Mutating a nanobody against a HIT domain-containing protein

The target was a HIT domain-containing protein from Pseudomonadota: MASINGFNLHERLAADTLSLGRSRLCELRLMNDSTWPWVILVPMRAGIGEIYQLDEADQQRLLWESSELSRGMMVLFAGDKMNVAALGNMVPQLHLHHIVRFEGDPAWPAPVWGKQAPVAYDDAGLARVREQLAPVVAKLQS

The starting nanobody, numbered sequentially rather than by an antibody scheme, was: QVQLVETGGGLVQPGGSLRLSCTASGFIFSLKFMTWYRQAPGKQRELVAVIDDRGDLSNYTDSVRGRFTISRDNTKNMVYLQMNSLKPEDTAVYYCNVKRGSSWGQGTQVTVSS

All structures and binding outcomes here were computed, and none was tested by experiment.

Round 1. The first mutation was R to Q at position 54, in CDR2, where the arginine formed a salt bridge with target E68 and lay against the like-charged target R71. The variant was predicted to stick about as well as the starting design, which remained the reference. Q54 still rested on R71, so losing the attraction may have been offset by losing the repulsion.

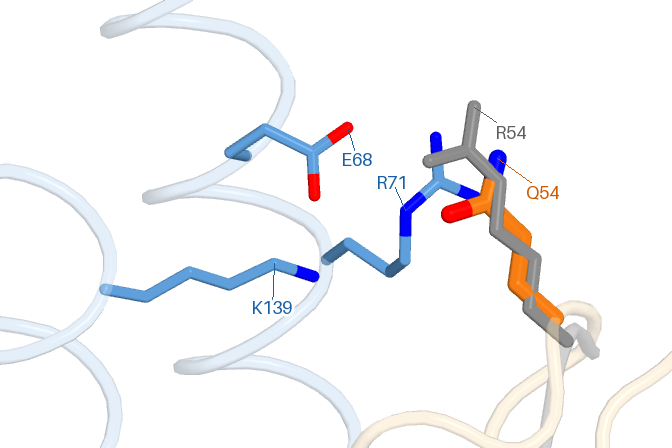
R to Q at position 54 with target E68, R71 and K139, the old side chain in gray, the new one in orange and target residues in blue. The close-ups each come from a single predicted structure, whose polar contacts are dashed; the description keeps to bonds found in a majority of the models.

Round 2. I to F at position 51 enlarged a CDR2 residue that only grazed target V75. Carrying it, the nanobody was expected to be a weaker binder than the reference. F51 made no lasting target contact, while in CDR3, K99 lost its packing on target A78 and G79, and R100 its salt bridge to target D80. The ring may have disturbed how the nanobody sat.

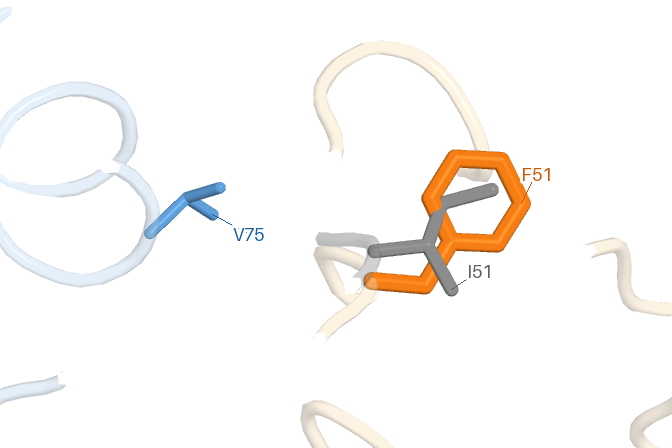
I to F at position 51, shown with target V75.

Round 3. F to Y at position 33 added a hydroxyl to the CDR1 ring that lay on target R71, M74 and V75. With it installed, the nanobody was modelled as a far inferior binder. It could not be placed reliably on the target, perhaps because this largely nonpolar patch had no room or hydrogen-bond partner for the hydroxyl.

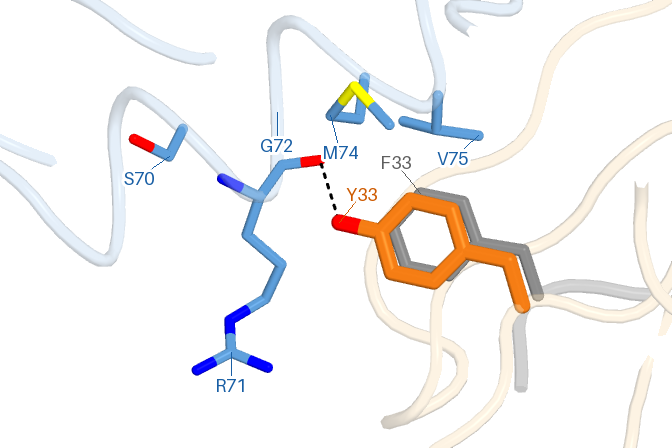
F to Y at position 33, with target R71, M74 and V75.

Round 4. R to D at position 54 put a short acid in place of the arginine that paired with target E68 and leaned on target R71. The calculation suggested much poorer binding, and gave no dependable arrangement of the complex. Repulsion from E68, or from the nanobody's own D52, D53 and D56, was a plausible cause.

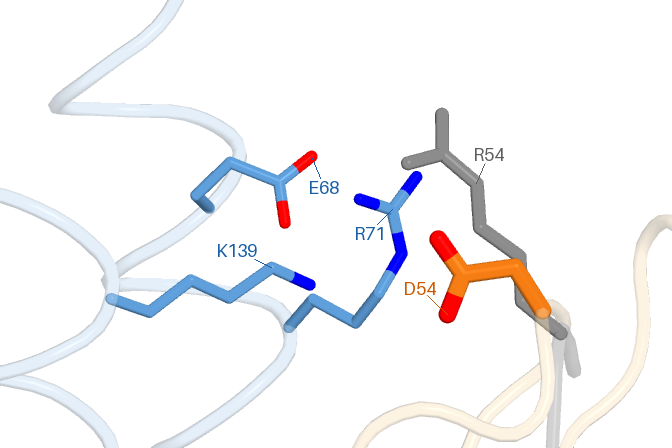
R to D at position 54, with target E68, R71 and K139.

Round 5. S to T at position 58 added a methyl group to a CDR2 residue at the fringe of target V75 and L76. Predicted affinity turned out lower. T58 only brushed V75, and nanobody R54 came near the like-charged target K139, but these small shifts did not clearly explain the result.

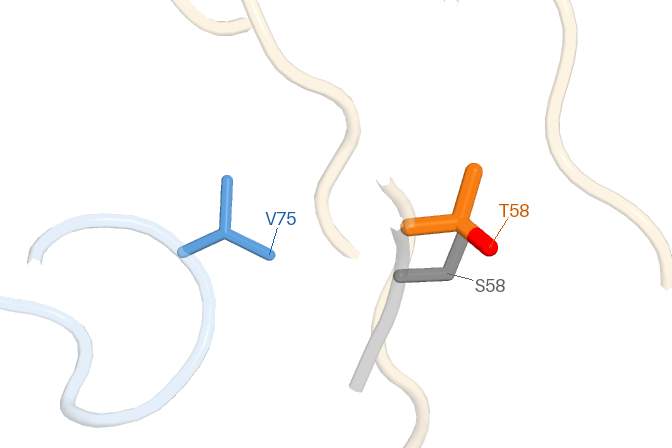
S to T at position 58, beside target V75.

Round 6. R to K at position 54 kept the positive charge next to target E68 and R71. Set against the reference, the computed affinity came out about even, and the mutation was not kept. Lysine reproduced both the salt bridge to E68 and the like-charge contact with R71, which was probably why little changed.

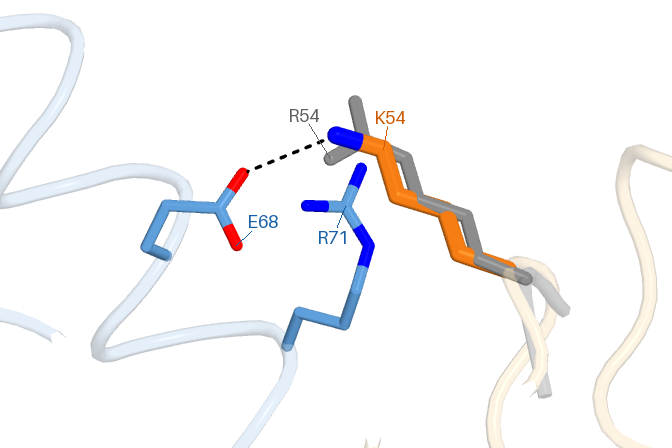
R to K at position 54, with target E68 and R71.

Round 7. F to L at position 33 replaced the ring on target R71, M74 and V75 with a smaller, branched side chain. This nanobody was predicted to stick less well than the reference. L33 kept M74 and V75 but lost R71. Nanobody L57 picked up target G72 and L76, while CDR3 lost the same contacts as in round 2. Leucine seemed to fit the patch differently enough to shift the neighboring loops.

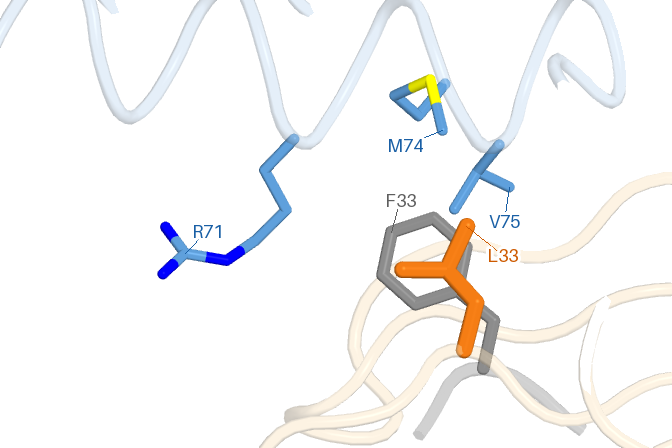
F to L at position 33, with target R71, M74 and V75.

Round 8. D to I at position 52 changed a CDR2 aspartate that rested against target R71 and V75. The modelling made this a far weaker binder, with no well-defined position on the target. A bulky, beta-branched side chain may have crowded the site or distorted the loop.

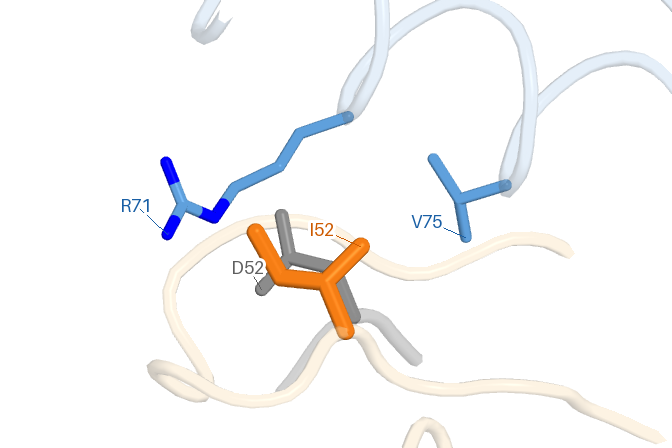
D to I at position 52, with target R71 and V75.

Round 9. Three mutations came together: D to K at position 52, D to K at position 56 and L to V at position 57. In the reference, D52 touched target R71 and V75, D56 paired with target K139, and L57 lay on target V136. The result was expected to be a greatly inferior binder, and no trustworthy complex emerged. Lysines facing R71 and K139 would probably be repelled, though no single mutation could be blamed.

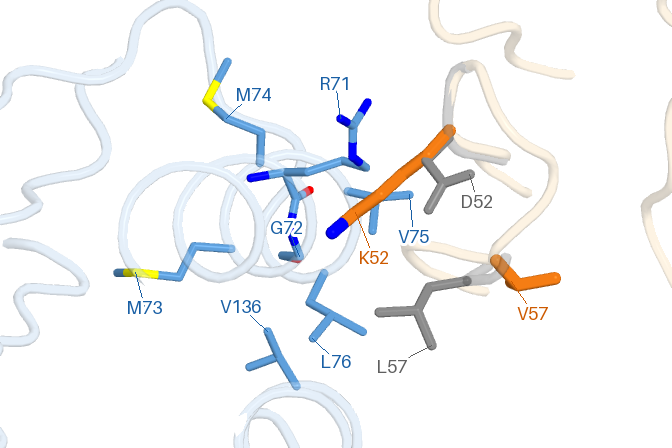
L to V at position 57 and D to K at position 52, overlaid on the reference pose, with target R71, V75, L76 and V136.

Round 10. F to Y at position 33 was combined with L to T at position 57 and R to H at position 100. On the target, F33 had covered R71, M74 and V75, L57 had touched V136, and R100 had formed salt bridges with D80 and E103. The prediction pointed to much poorer binding and left the placement uncertain. Y33 had done similar damage alone, so the effects of the other two could not be read.

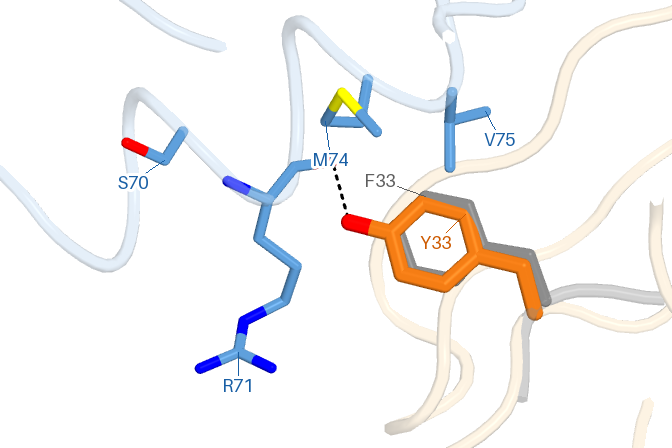
F to Y at position 33, with target S70, R71, M74 and V75.

Round 11. R to E at position 54 reversed the charge beside target E68 and R71 with a longer acid than in round 4. Computed affinity was lower than for the reference. E54 formed a salt bridge with R71 but sat close to the like-charged E68. Since glutamine and lysine were tolerated, negative charge seemed to be the liability, with glutamate's reach to R71 perhaps making it less costly than aspartate.

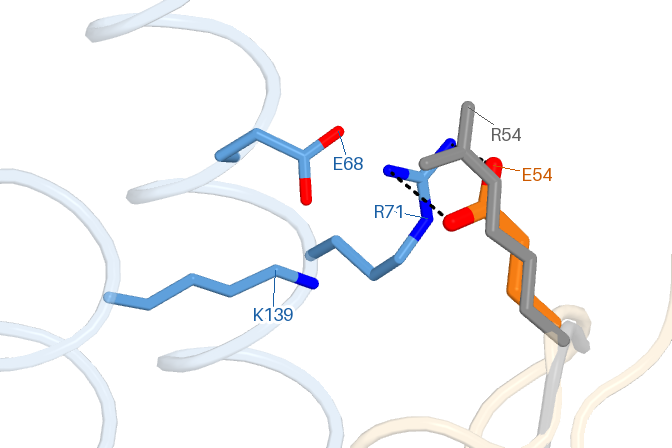
R to E at position 54, with target E68, R71 and K139.

Round 12. D to P at position 53 replaced a CDR2 aspartate that was salt-bridged to target R71. The variant came out behind the reference in predicted affinity. P53 had no stable contact with the target, and R71 traded its packing against nanobody F33 and D52 for packing against L57 and salt bridges with D52 and D56. Apparently this did not make up for the original pairing, or proline strained the loop.

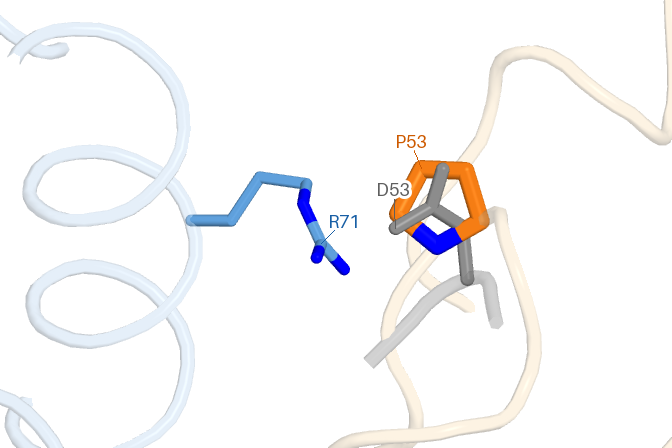
D to P at position 53, shown with target R71.

Round 13. F to M at position 33 came with S to T at position 58 and N to S at position 59. F33 had lain on target R71, M74 and V75, S58 had skimmed target V75 and L76, and N59 had touched L76 and hydrogen-bonded to its backbone. The nanobody bearing all three was predicted to stick better and became the reference. M33 lay on target M74, V75 and A78, S59 met V75, and T58 stayed marginal. Nanobody R100 gained target W108, although D56 lost target K139 and K99 its packing on target A78 and G79. Flexible methionine may have suited the nonpolar patch better than leucine did, but neither M33 nor S59 was tested alone, and T58 alone had been unfavorable.

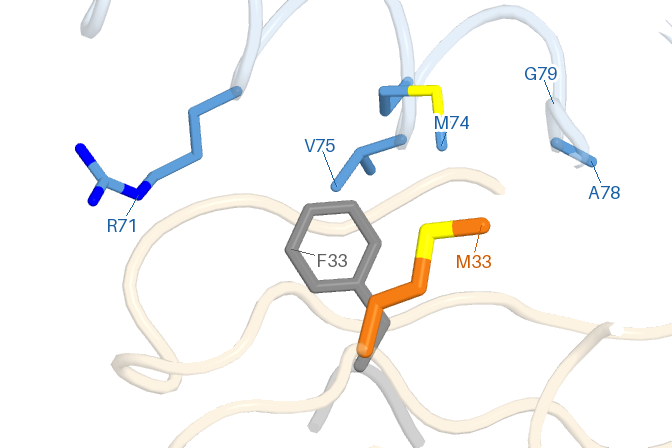
F to M at position 33, with target R71, M74, V75 and A78.

Round 14. R to A at position 100 trimmed the CDR3 arginine that lay against target D80 and W108 and paired with target E103. Carrying alanine, the nanobody was expected to bind more weakly than the new reference. A100 scarcely reached D80, and the neighboring K99 stopped packing against it. Both the length and the charge of arginine probably mattered at this acidic patch.

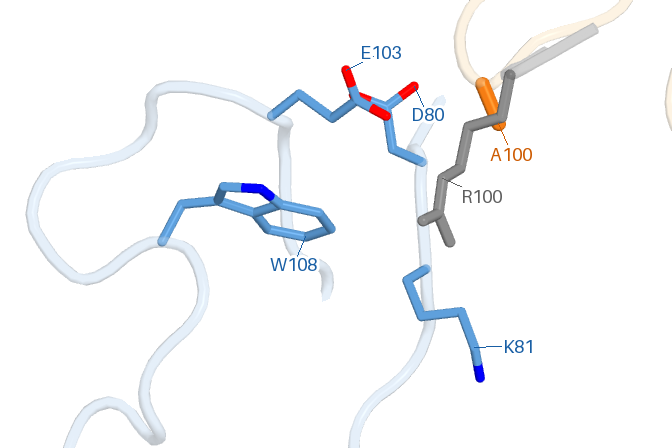
R to A at position 100, with target D80, E103 and W108.

Round 15. L to Y at position 57 changed a CDR2 leucine that, in the current reference, touched target R71 and V75. With tyrosine installed, the nanobody was modelled as a superior binder and became the reference. Y57 kept those contacts, extended to target G72, P135 and V136, and both touched and hydrogen-bonded to target E68. Nanobody S59 gained target L76, though M33 lost target A78 and D56 approached the like-charged E68. The likely benefit was a ring broad enough to span two helical stretches, with a partner for its hydroxyl.

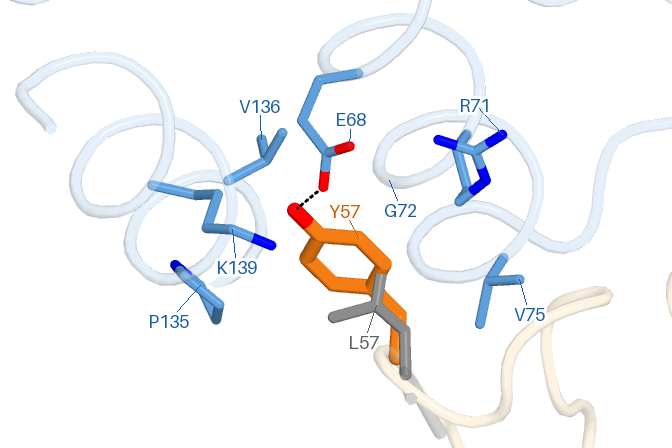
L to Y at position 57, with target E68, R71, G72, V75, P135 and V136.

Round 16. Y to V at position 57 put a small, branched residue in place of the ring stretching from target E68 to V136. The calculation indicated poorer binding. V57 reached only target V75, the hydrogen bond was gone, and nanobody D52 came off V75. This supported the idea that the site needed tyrosine's reach, and perhaps its polar tip, beyond simple hydrophobicity.

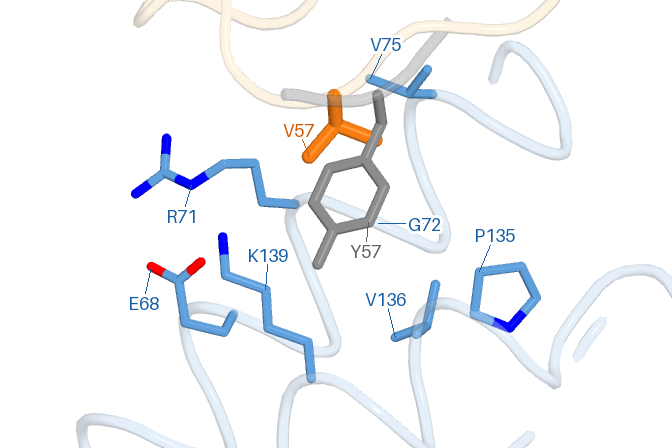
Y to V at position 57, with target E68, R71, V75, P135 and V136.

Round 17. K to Q at position 99 neutralized a CDR3 lysine that hydrogen-bonded to the backbone of target A78 and formed a salt bridge with target D80. Predicted affinity turned out lower. Q99 bonded to the backbone of target G79 instead, and nanobody Y57 lost target P135. A neutral hydrogen bond was apparently no substitute for the charge pair.

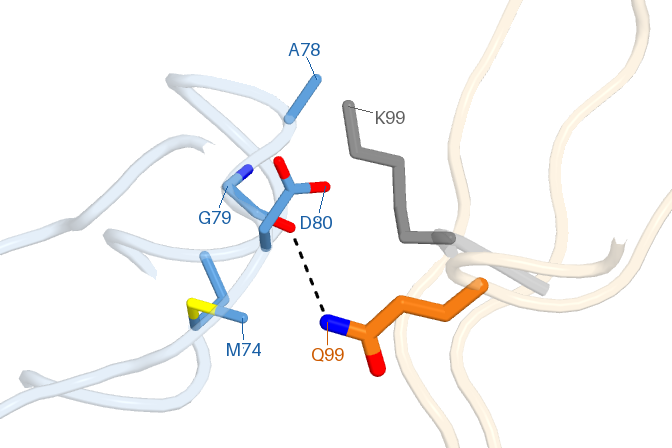
K to Q at position 99, with target A78, G79 and D80.

Round 18. D to G at position 52 removed a side chain that rested on target R71 and V75 and by now also formed a salt bridge with R71. In computed affinity the variant came out ahead, and it became the reference. G52 only grazed V75, and nanobody S59 lost its packing there, so the contacts did not explain the gain. Given the result with isoleucine, glycine may have relieved crowding or let the loop settle more easily.

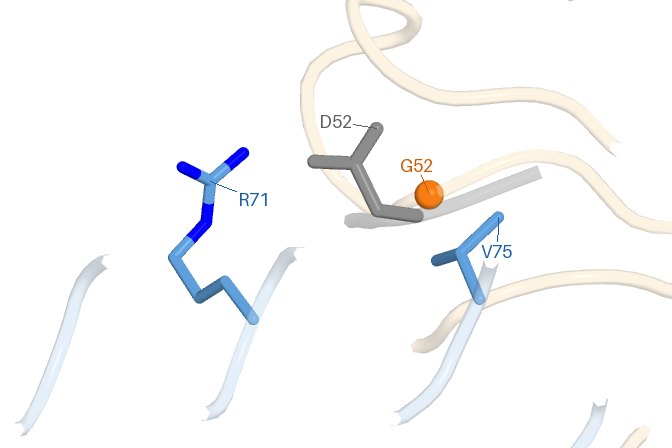
D to G at position 52, with target R71 and V75.

The best design, from round 18, carried M33, G52, Y57, T58 and S59 and was predicted to bind far better than the starting nanobody. Its sequence was: QVQLVETGGGLVQPGGSLRLSCTASGFIFSLKMMTWYRQAPGKQRELVAVIGDRGDYTSYTDSVRGRFTISRDNTKNMVYLQMNSLKPEDTAVYYCNVKRGSSWGQGTQVTVSS

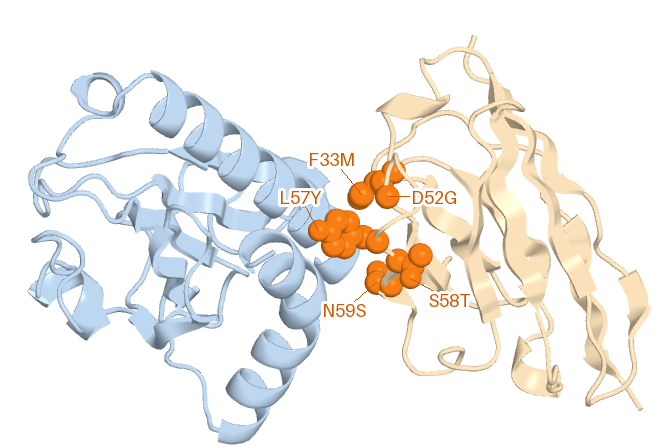
The whole final complex, with the target in pale blue, the nanobody in pale orange and the side chains that differ from the start as orange spheres.

Overall, the predictions favored a binder that covered the nonpolar helical surface around target M74, V75 and L76 and matched the charges on either side. Nanobody M33 and V50 lay on that surface, and S59 touched L76 and hydrogen-bonded to the backbone of V75, although M33 and S59 were supported only as a set with T58. The clearest gain in contact came from tyrosine at position 57, which reached from target E68 to P135 and V136. At position 52, glycine was preferred to aspartate.

Around this core, the favored design offered the acids D53 and D56 to target R71, with D56 also meeting target K139. Framework D62 paired with target R128 but was never varied. In CDR3, long positive side chains at positions 99 and 100 suited target D80 and E103, while position 54 in CDR2 accepted arginine, lysine or glutamine. The predictions argued against an acid at 54, tyrosine or leucine at 33, phenylalanine at 51, isoleucine at 52, proline at 53, shrinking Y57 to valine, and giving up either positive side chain in CDR3.